# Nanobody variants against a DUF768 domain-containing protein

The binder covered a mostly helical surface of a DUF768 domain-containing protein from the Rhizobium/Agrobacterium group. That surface combined a patch of leucine, isoleucine and valine with a cluster of aspartates, a pair of arginines and the glutamate that ends the chain.

Target sequence: MTSIYDRPIDTTSDASLLDAFTEACAQHGISPDGDDGCDLATILNRAFDRGITSKDALIALVLNLVTE

Starting nanobody (VHH) sequence: QVQLVESGGGLVQAGGSLRLSCAASGKTLYLYNVGWFRRAPGKEREFVATIRWLSGSTFYTDSVKGRFTISRDHAKNTVSLQMNSLRPEDTAVYYCAAGLGTGGPLPEDEVDYWGQGTRVTVSA

Predicted starting complex, target first:
Amino acid sequence: MTSIYDRPIDTTSDASLLDAFTEACAQHGISPDGDDGCDLATILNRAFDRGITSKDALIALVLNLVTE
Amino acid sequence: QVQLVESGGGLVQAGGSLRLSCAASGKTLYLYNVGWFRRAPGKEREFVATIRWLSGSTFYTDSVKGRFTISRDHAKNTVSLQMNSLRPEDTAVYYCAAGLGTGGPLPEDEVDYWGQGTRVTVSA
Repeated sequence: MTSIYDRPIDTTSDASLLDAFTEACAQHGISPDGDDGCDLATILNRAFDRGITSKDALIALVLNLVTE
Repeated sequence: QVQLVESGGGLVQAGGSLRLSCAASGKTLYLYNVGWFRRAPGKEREFVATIRWLSGSTFYTDSVKGRFTISRDHAKNTVSLQMNSLRPEDTAVYYCAAGLGTGGPLPEDEVDYWGQGTRVTVSA
């Protein structure tokens, strides 16, 4: 399991990351515990660390990964 | 765990073409950027091209745009780099790379898996 579950939820931005991960997994049929879930968590953590912190922006980022 | 194996390198005259292939094994590359870096003699490794495995979105460094084309084959689990109009400055070891990047170019520090490299030499 990646570090997304290890982040403290101390701010609205931290809650948005967990919400975005959870919702993206549901929307795209990704098991949060599987290899693809771990990979998605890695991507979202990297995006978050670069300043993409709103739930809507994170969800849009995931859509761009999977949509042609 | 992903293993990446490059092929297709060799010696070619300027103006010629080569096609590099990268075969991936292990887990699927569902959420990965897969692409190519190169290291010319005496220089640091540089980004060449990447393709987002699922969406097919591509990104190229400026010096190869219009000459190089990256593609992927989901059935064979491969990524290919068609290199046309080759120049002596394209001489390098070309590395297949896979990483969980968030944008167009794949930063080297976000590469999770590297191939061993394939040598391309372009003679004048």

Numbering runs sequentially along each chain, not by an antibody scheme. All structures and outcomes here were computed, not measured.

At the start, the binder's first binding loop, CDR1, lay against target Asp36, Asp39, Leu40 and Ile43. CDR2 met target Leu65 and Val66, while CDR3 reached from target Asp39 to Arg46 and Arg50. Each mutant was made from the best design so far, called the reference, and its edits were carried forward only if it outranked that design.

## 1. Position 55

In terms of predicted binding, serine 55 to glycine was a step backward from the reference. The binder's serine, in CDR2, had brushed the target from Asn64 to Glu68, whereas glycine grazed only Thr67 and Glu68. Losing those light contacts, or loosening the loop, may have been the cost.

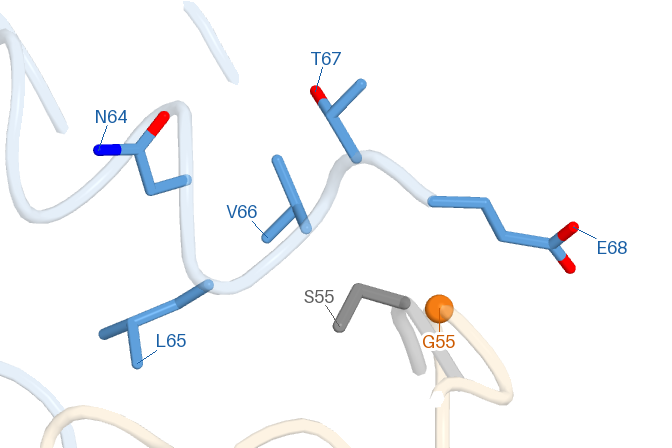
Serine 55 to glycine beside target Asn64 to Glu68, with the old side chain in gray, the new residue in orange and target residues in blue. Throughout, dashed lines are the polar contacts of just the one model drawn; the discussion ignores those that don't recur across predictions.

## 2. Positions 30, 31 and 54

Computed against the reference, tyrosine 30 to arginine, leucine 31 to isoleucine and leucine 54 to lysine were strongly negative for binding. The original residues had rested on target Asp36, on Asp39, Leu40 and Ile43, and on Val66, respectively. The mutant could not be placed reliably, and no single edit could be blamed.

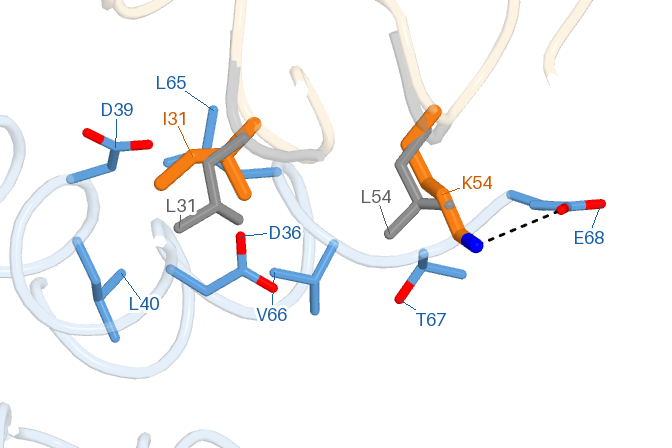
Leucine 31 to isoleucine and leucine 54 to lysine, with target Asp39, Leu40 and Val66.

## 3. Position 55

Serine 55 to leucine seemed to diminish predicted affinity sharply. Serine had only skimmed the end of the target chain, yet with leucine no dependable binding arrangement emerged. The position may have had little tolerance for a larger, nonpolar group.

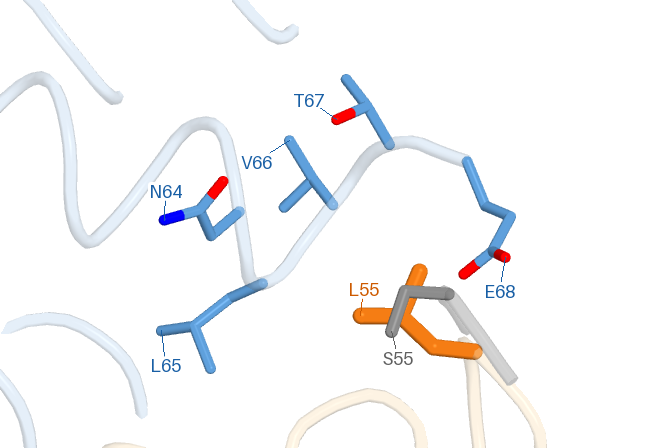
Serine 55 to leucine beside target Asn64 to Glu68.

## 4. Position 55

With serine 55 to isoleucine, modelled binding deteriorated severely relative to the reference. The serine's light contacts again gave way to an uncertain placement, suggesting that hydrophobic bulk was unwelcome here however it branched.

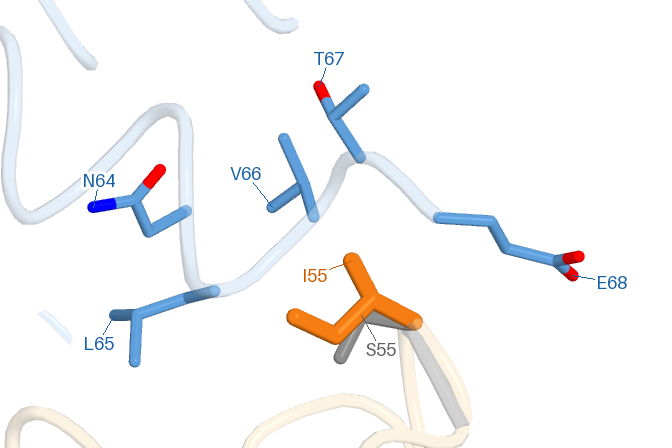
Serine 55 to isoleucine, laid onto the reference pose, beside target Asn64 to Glu68.

## 5. Position 54

The thing to know about leucine 54 to isoleucine is that it strengthened the predicted interaction. Both versions of this CDR2 residue sat against target Val66, so that contact did not explain the gain. Isoleucine branches closer to the backbone and may have steadied the loop. This mutant became the reference.

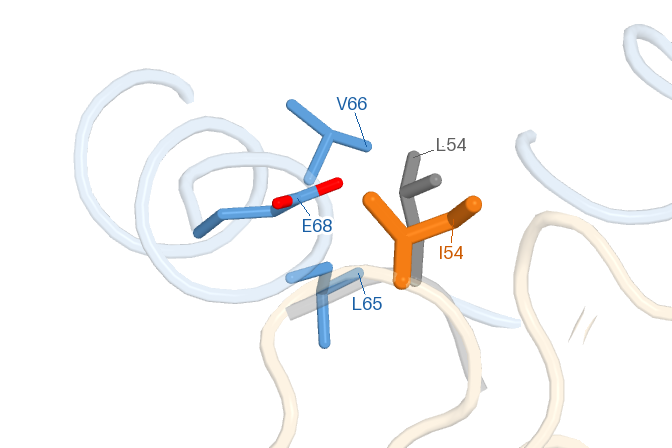
Leucine 54 to isoleucine, with target Leu65, Val66 and Glu68.

## 6. Position 55

For expected binding, serine 55 to leucine, now next to Ile54, was a large step backward. Serine had still lightly touched target Asn64, Leu65, Thr67 and Glu68, and the mutant found no convincing fit. Changing its neighbor had not made leucine acceptable.

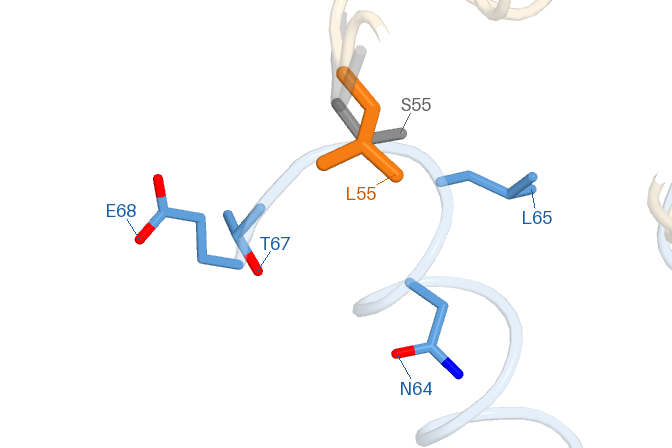
Serine 55 to leucine, with target Asn64, Leu65, Thr67 and Glu68.

## 7. Positions 31, 32 and 100

The computed outcome of leucine 31 to valine, tyrosine 32 to arginine and leucine 100 to valine was heavily negative for binding. All three original residues had leaned on target Asp39, and both leucines on Ile43. Shorter valines might have left that helix poorly covered, but the mutant's position was too uncertain to tell.

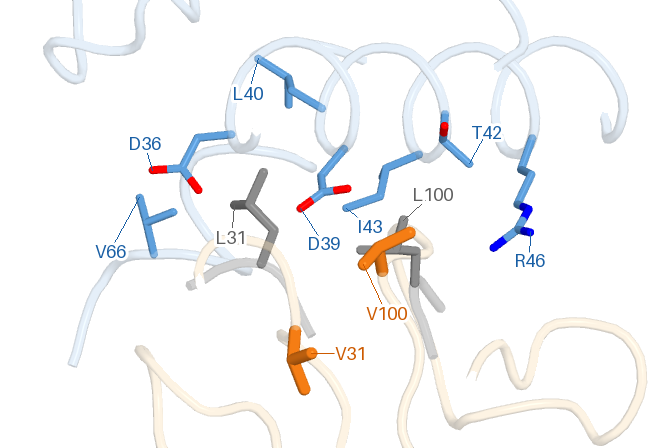
Leucines 31 and 100 to valine, laid onto the reference pose, with target Asp39, Leu40, Thr42 and Ile43.

## 8. Positions 28, 31 and 52

Threonine 28 to lysine, leucine 31 to isoleucine and arginine 52 to methionine appeared to reduce modelled affinity greatly. In the reference, Thr28 grazed target Asp36, Leu31 covered target Leu40 and Ile43, and Arg52 lay on target Leu65. No trustworthy complex emerged. Mutant 2 also carried Ile31, though neither isolated it.

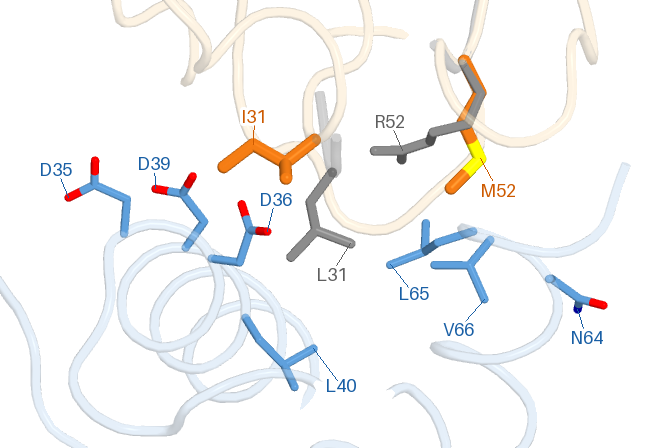
Leucine 31 to isoleucine and arginine 52 to methionine, laid onto the reference pose, with target Asp39, Leu40 and Leu65.

## 9. Positions 30, 32 and 103

With tyrosine 30 to arginine, tyrosine 32 to tryptophan and glycine 103 to proline, predicted binding improved over the reference. The binder's Tyr30 had lain against target Ile30, Asp36 and Val66. Arginine stayed against Asp36 and formed salt bridges to it and to target Glu68, a plausible match for this acidic region. Trp32 kept the packing on target Asp39 and added a hydrogen bond, while Pro103 grazed target Asn64 where glycine had made no steady contact.

Elsewhere, binder Thr28 gained a backbone hydrogen bond to target Asp35, and binder Thr102 stopped packing against target Arg46 and Ala47. Credit could not be divided, and all three edits entered the reference.

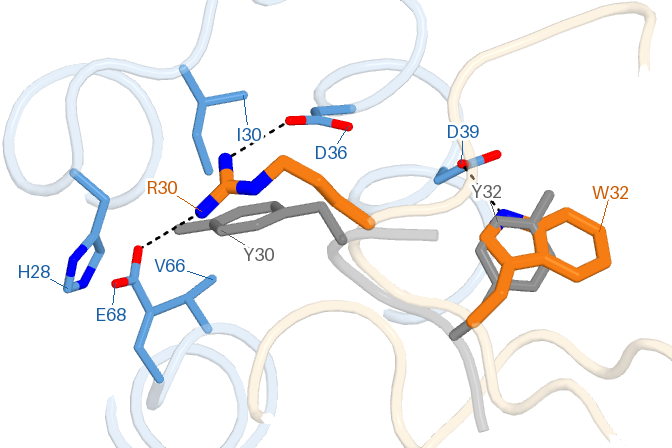
Tyrosine 30 to arginine and tyrosine 32 to tryptophan, with target Asp36, Asp39 and Glu68.

## 10. Positions 32, 102 and 112

Together, tryptophan 32 to arginine, threonine 102 to tyrosine and aspartate 112 to tyrosine greatly weakened the computed interaction. The replaced residues had supplied a hydrogen bond to target Asp39, packing on target Leu65 and a salt bridge to target Arg46. Tyrosine cannot replace that charge pairing, but without a reliable pose the cause stayed open.

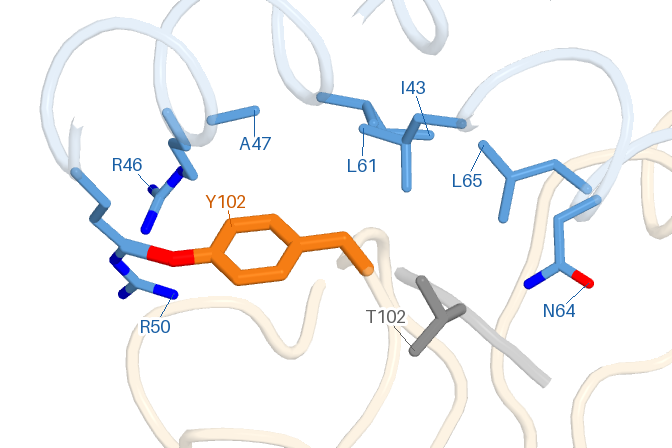
Threonine 102 to tyrosine, with target Ile43, Arg46, Arg50 and Leu65.

## 11. Positions 28, 55 and 103

In terms of modelled binding, threonine 28 to asparagine, serine 55 to arginine and proline 103 to glycine were a step backward. The binder's residue 28 switched its hydrogen bonding from target Asp35 to Asp36. Arg55 traded the serine's packing on target Glu68 for hydrogen bonds to Asn64 and Thr67, and Gly103 made no lasting contact. The new bonds may not have repaid a looser CDR3, or the lost packing of binder Arg30 and Ile54 on target Asp36 and Glu68.

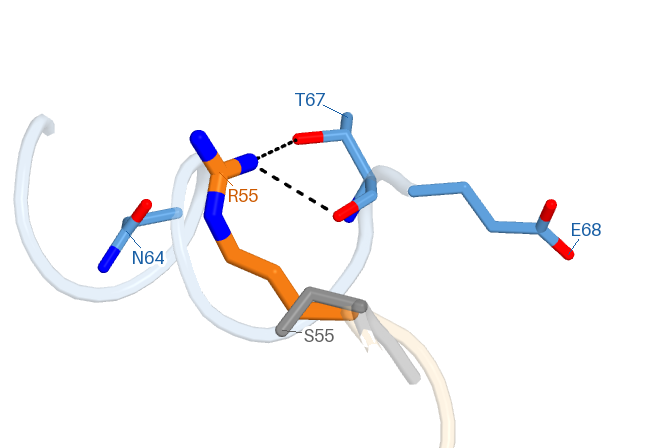
Serine 55 to arginine, with the old binder laid onto the new pose, beside target Asn64, Thr67 and Glu68.

## 12. Positions 27, 30 and 103

Computed against the reference, lysine 27 to arginine, arginine 30 to serine and proline 103 to arginine came out strongly negative for binding. Arg27 preserved the salt bridge to target Asp39, but Ser30 gave up those to target Asp36 and Glu68. Arg103 also brought a positive charge close to target Arg50. Lost attraction and added repulsion probably outweighed a new bridge from binder Arg52 to target Glu68.

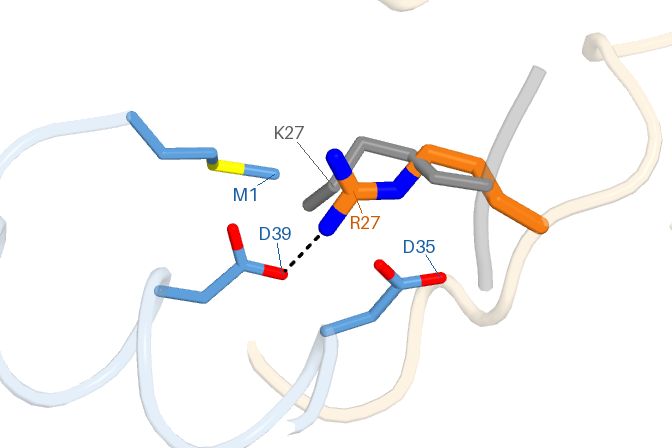
Lysine 27 to arginine, with target Asp35 and Asp39.

## 13. Positions 31, 103 and 112

Leucine 31 to proline, proline 103 to aspartate and aspartate 112 to threonine seemed to cut expected affinity steeply. The edits removed both the leucine covering target Leu40 and Ile43 and the charge paired with target Arg46. Proline may also have distorted CDR1, although the model offered no credible pose to check.

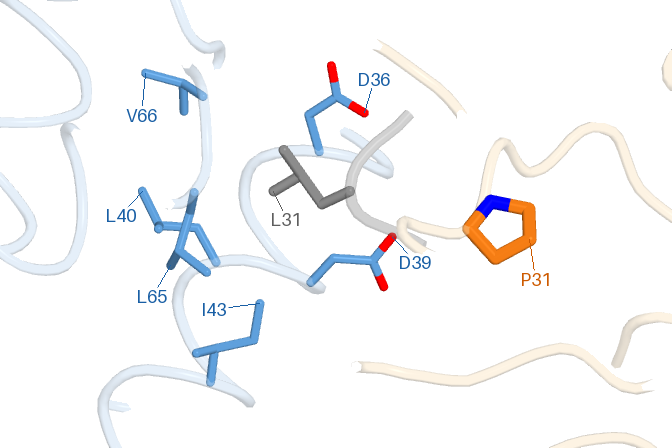
Leucine 31 to proline, laid onto the reference pose, with target Leu40, Ile43 and Leu65.

## 14. Positions 32, 54 and 101

With tryptophan 32 to phenylalanine, isoleucine 54 to proline and glycine 101 to isoleucine, predicted binding fell far below the reference. Phe32, lacking a side-chain donor, lost the hydrogen bond to target Asp39 and scarcely reached it. Pro54 kept target Val66 but let go of Glu68, and CDR1 lost contacts with target Asp35. Ile101 settled against target Ile43 and Leu65, which glycine had only brushed, but that apparently could not compensate.

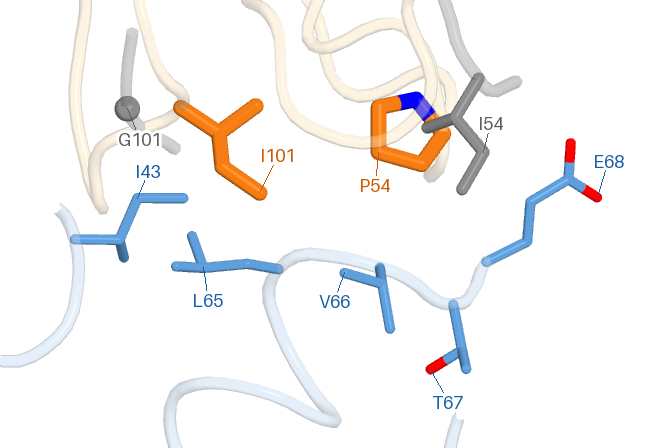
Isoleucine 54 to proline and glycine 101 to isoleucine, with target Ile43, Leu65, Val66 and Glu68.

## 15. Positions 28, 31 and 32

The main point about threonine 28 to serine, leucine 31 to phenylalanine and tryptophan 32 to tyrosine is that they strengthened the modelled interaction. Where leucine had covered target Leu40 and Ile43, Phe31 also reached target Asp36, Leu65 and Val66. Tyr32 maintained the hydrogen bond to target Asp39, and Ser28 bonded to target Asp36 in place of Asp35.

Binder Arg52 gained a salt bridge to target Glu68, while binder Ile54 left target Val66. A ring spanning the hydrophobic patch was a plausible source of the gain, but was never tested alone. All three edits passed into the reference.

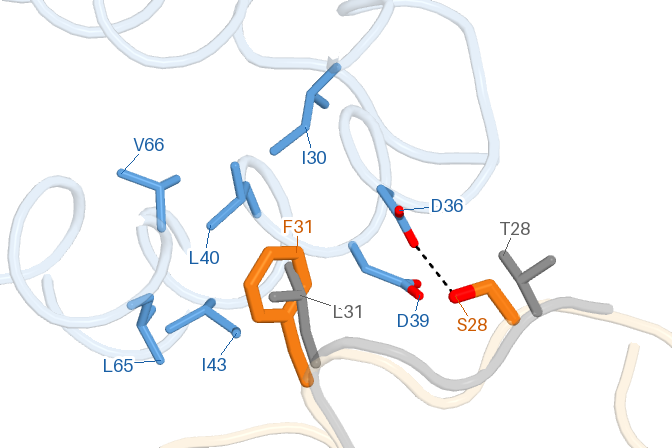
Leucine 31 to phenylalanine and threonine 28 to serine, with target Asp36, Leu40, Ile43, Leu65 and Val66.

## 16. Positions 52, 100 and 112

For predicted binding, arginine 52 to leucine, leucine 100 to phenylalanine and aspartate 112 to glutamate were a major step backward. Leu52 forfeited the salt bridge to target Glu68. Phe100 retained target Asp39, Thr42 and Ile43 and added Arg46, which binder Glu112 still bridged. The missing charge at 52 was the most visible suspect, though the larger CDR3 residues might have contributed.

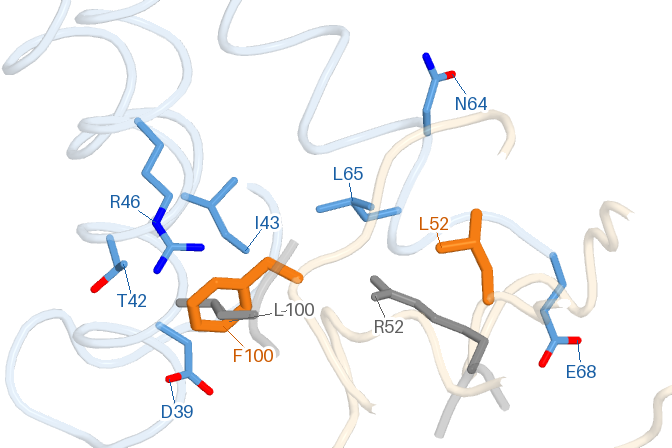
Leucine 100 to phenylalanine and arginine 52 to leucine, with target Ile43, Arg46, Leu65 and Glu68.

## 17. Position 110

The computed outcome of glutamate 110 to glutamine was negative for binding. The glutamate, in CDR3, had formed a salt bridge with target Arg50, whereas glutamine held no stable contact. Because the two are nearly the same size, the result pointed to the charge itself.

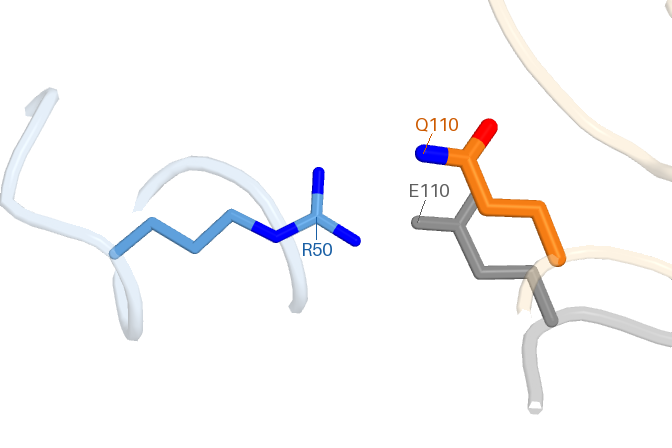
Glutamate 110 to glutamine, with target Arg50.

## 18. Positions 30, 32 and 112

Arginine 30 to isoleucine, tyrosine 32 to histidine and aspartate 112 to tryptophan seemed to diminish predicted affinity drastically. The old side chains had hydrogen bonded to the backbone of target Val66 and to target Asp39, and paired with target Arg46. Disturbing polar contacts in two loops at once may explain why the mutant had no well-defined placement.

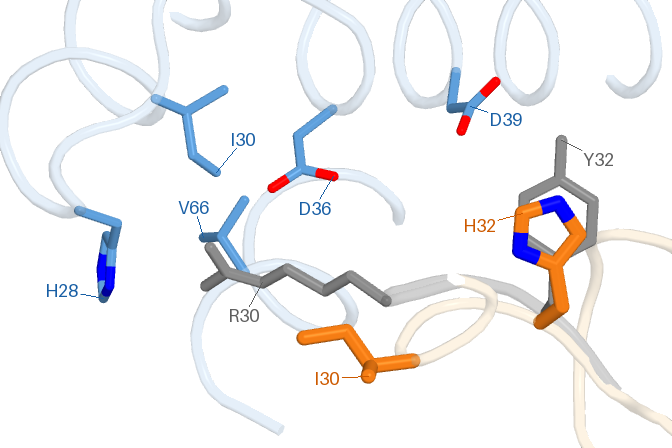
Arginine 30 to isoleucine and tyrosine 32 to histidine, laid onto the reference pose, with target Asp36, Asp39 and Val66.

## 19. Position 28

With serine 28 to histidine, modelled binding deteriorated sharply relative to the reference. The serine's hydrogen bond to target Asp36 gave way to glancing contacts with Asp35, Asp36 and Asp39, and binder Phe31 came off target Leu40. The bulkier ring may have shifted CDR1, spreading the damage beyond a single bond.

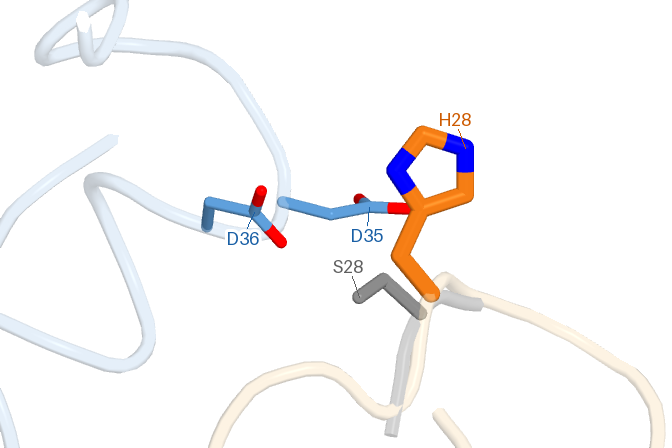
Serine 28 to histidine, with target Asp35 and Asp36.

## The best design and what this target wants

Mutant 15 was the best overall, with a confidently modelled interface and far better predicted binding than the start. It carried Ser28, Arg30, Phe31, Ile54 and Pro103, with position 32 back at its original tyrosine.

Final sequence: QVQLVESGGGLVQAGGSLRLSCAASGKSLRFYNVGWFRRAPGKEREFVATIRWISGSTFYTDSVKGRFTISRDHAKNTVSLQMNSLRPEDTAVYYCAAGLGTPGPLPEDEVDYWGQGTRVTVSA

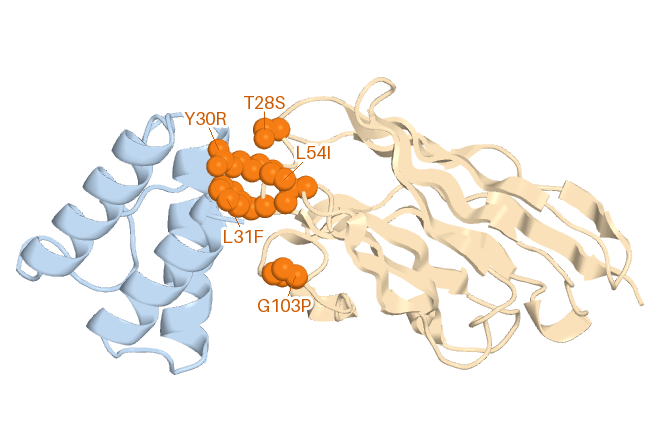
The final complex, with the target in pale blue, the binder in pale orange and side chains that differ from the start as orange spheres.

The predictions favored a hydrophobic center, with binder Phe31 spanning target Leu40, Ile43, Leu65 and Val66, and binder Leu100 against target Thr42 and Ile43. Around it they favored complementary charges. Binder Lys27, Arg30 and Arg52 faced target Asp39, Asp36 and Glu68, respectively, while binder Glu110 and Asp112 paired with target Arg50 and Arg46. Of these residues, only Glu110 was tested alone.

They also favored a small hydroxyl side chain at binder position 28, an aromatic hydrogen-bond donor at 32, isoleucine at 54 and serine at 55. Single edits argued against histidine at 28, neutralizing 110, and glycine, leucine or isoleucine at 55. Combined edits argued, less directly, against isoleucine, valine or proline at 31, stripping the surrounding charges, and placing a positive side chain near target Arg50.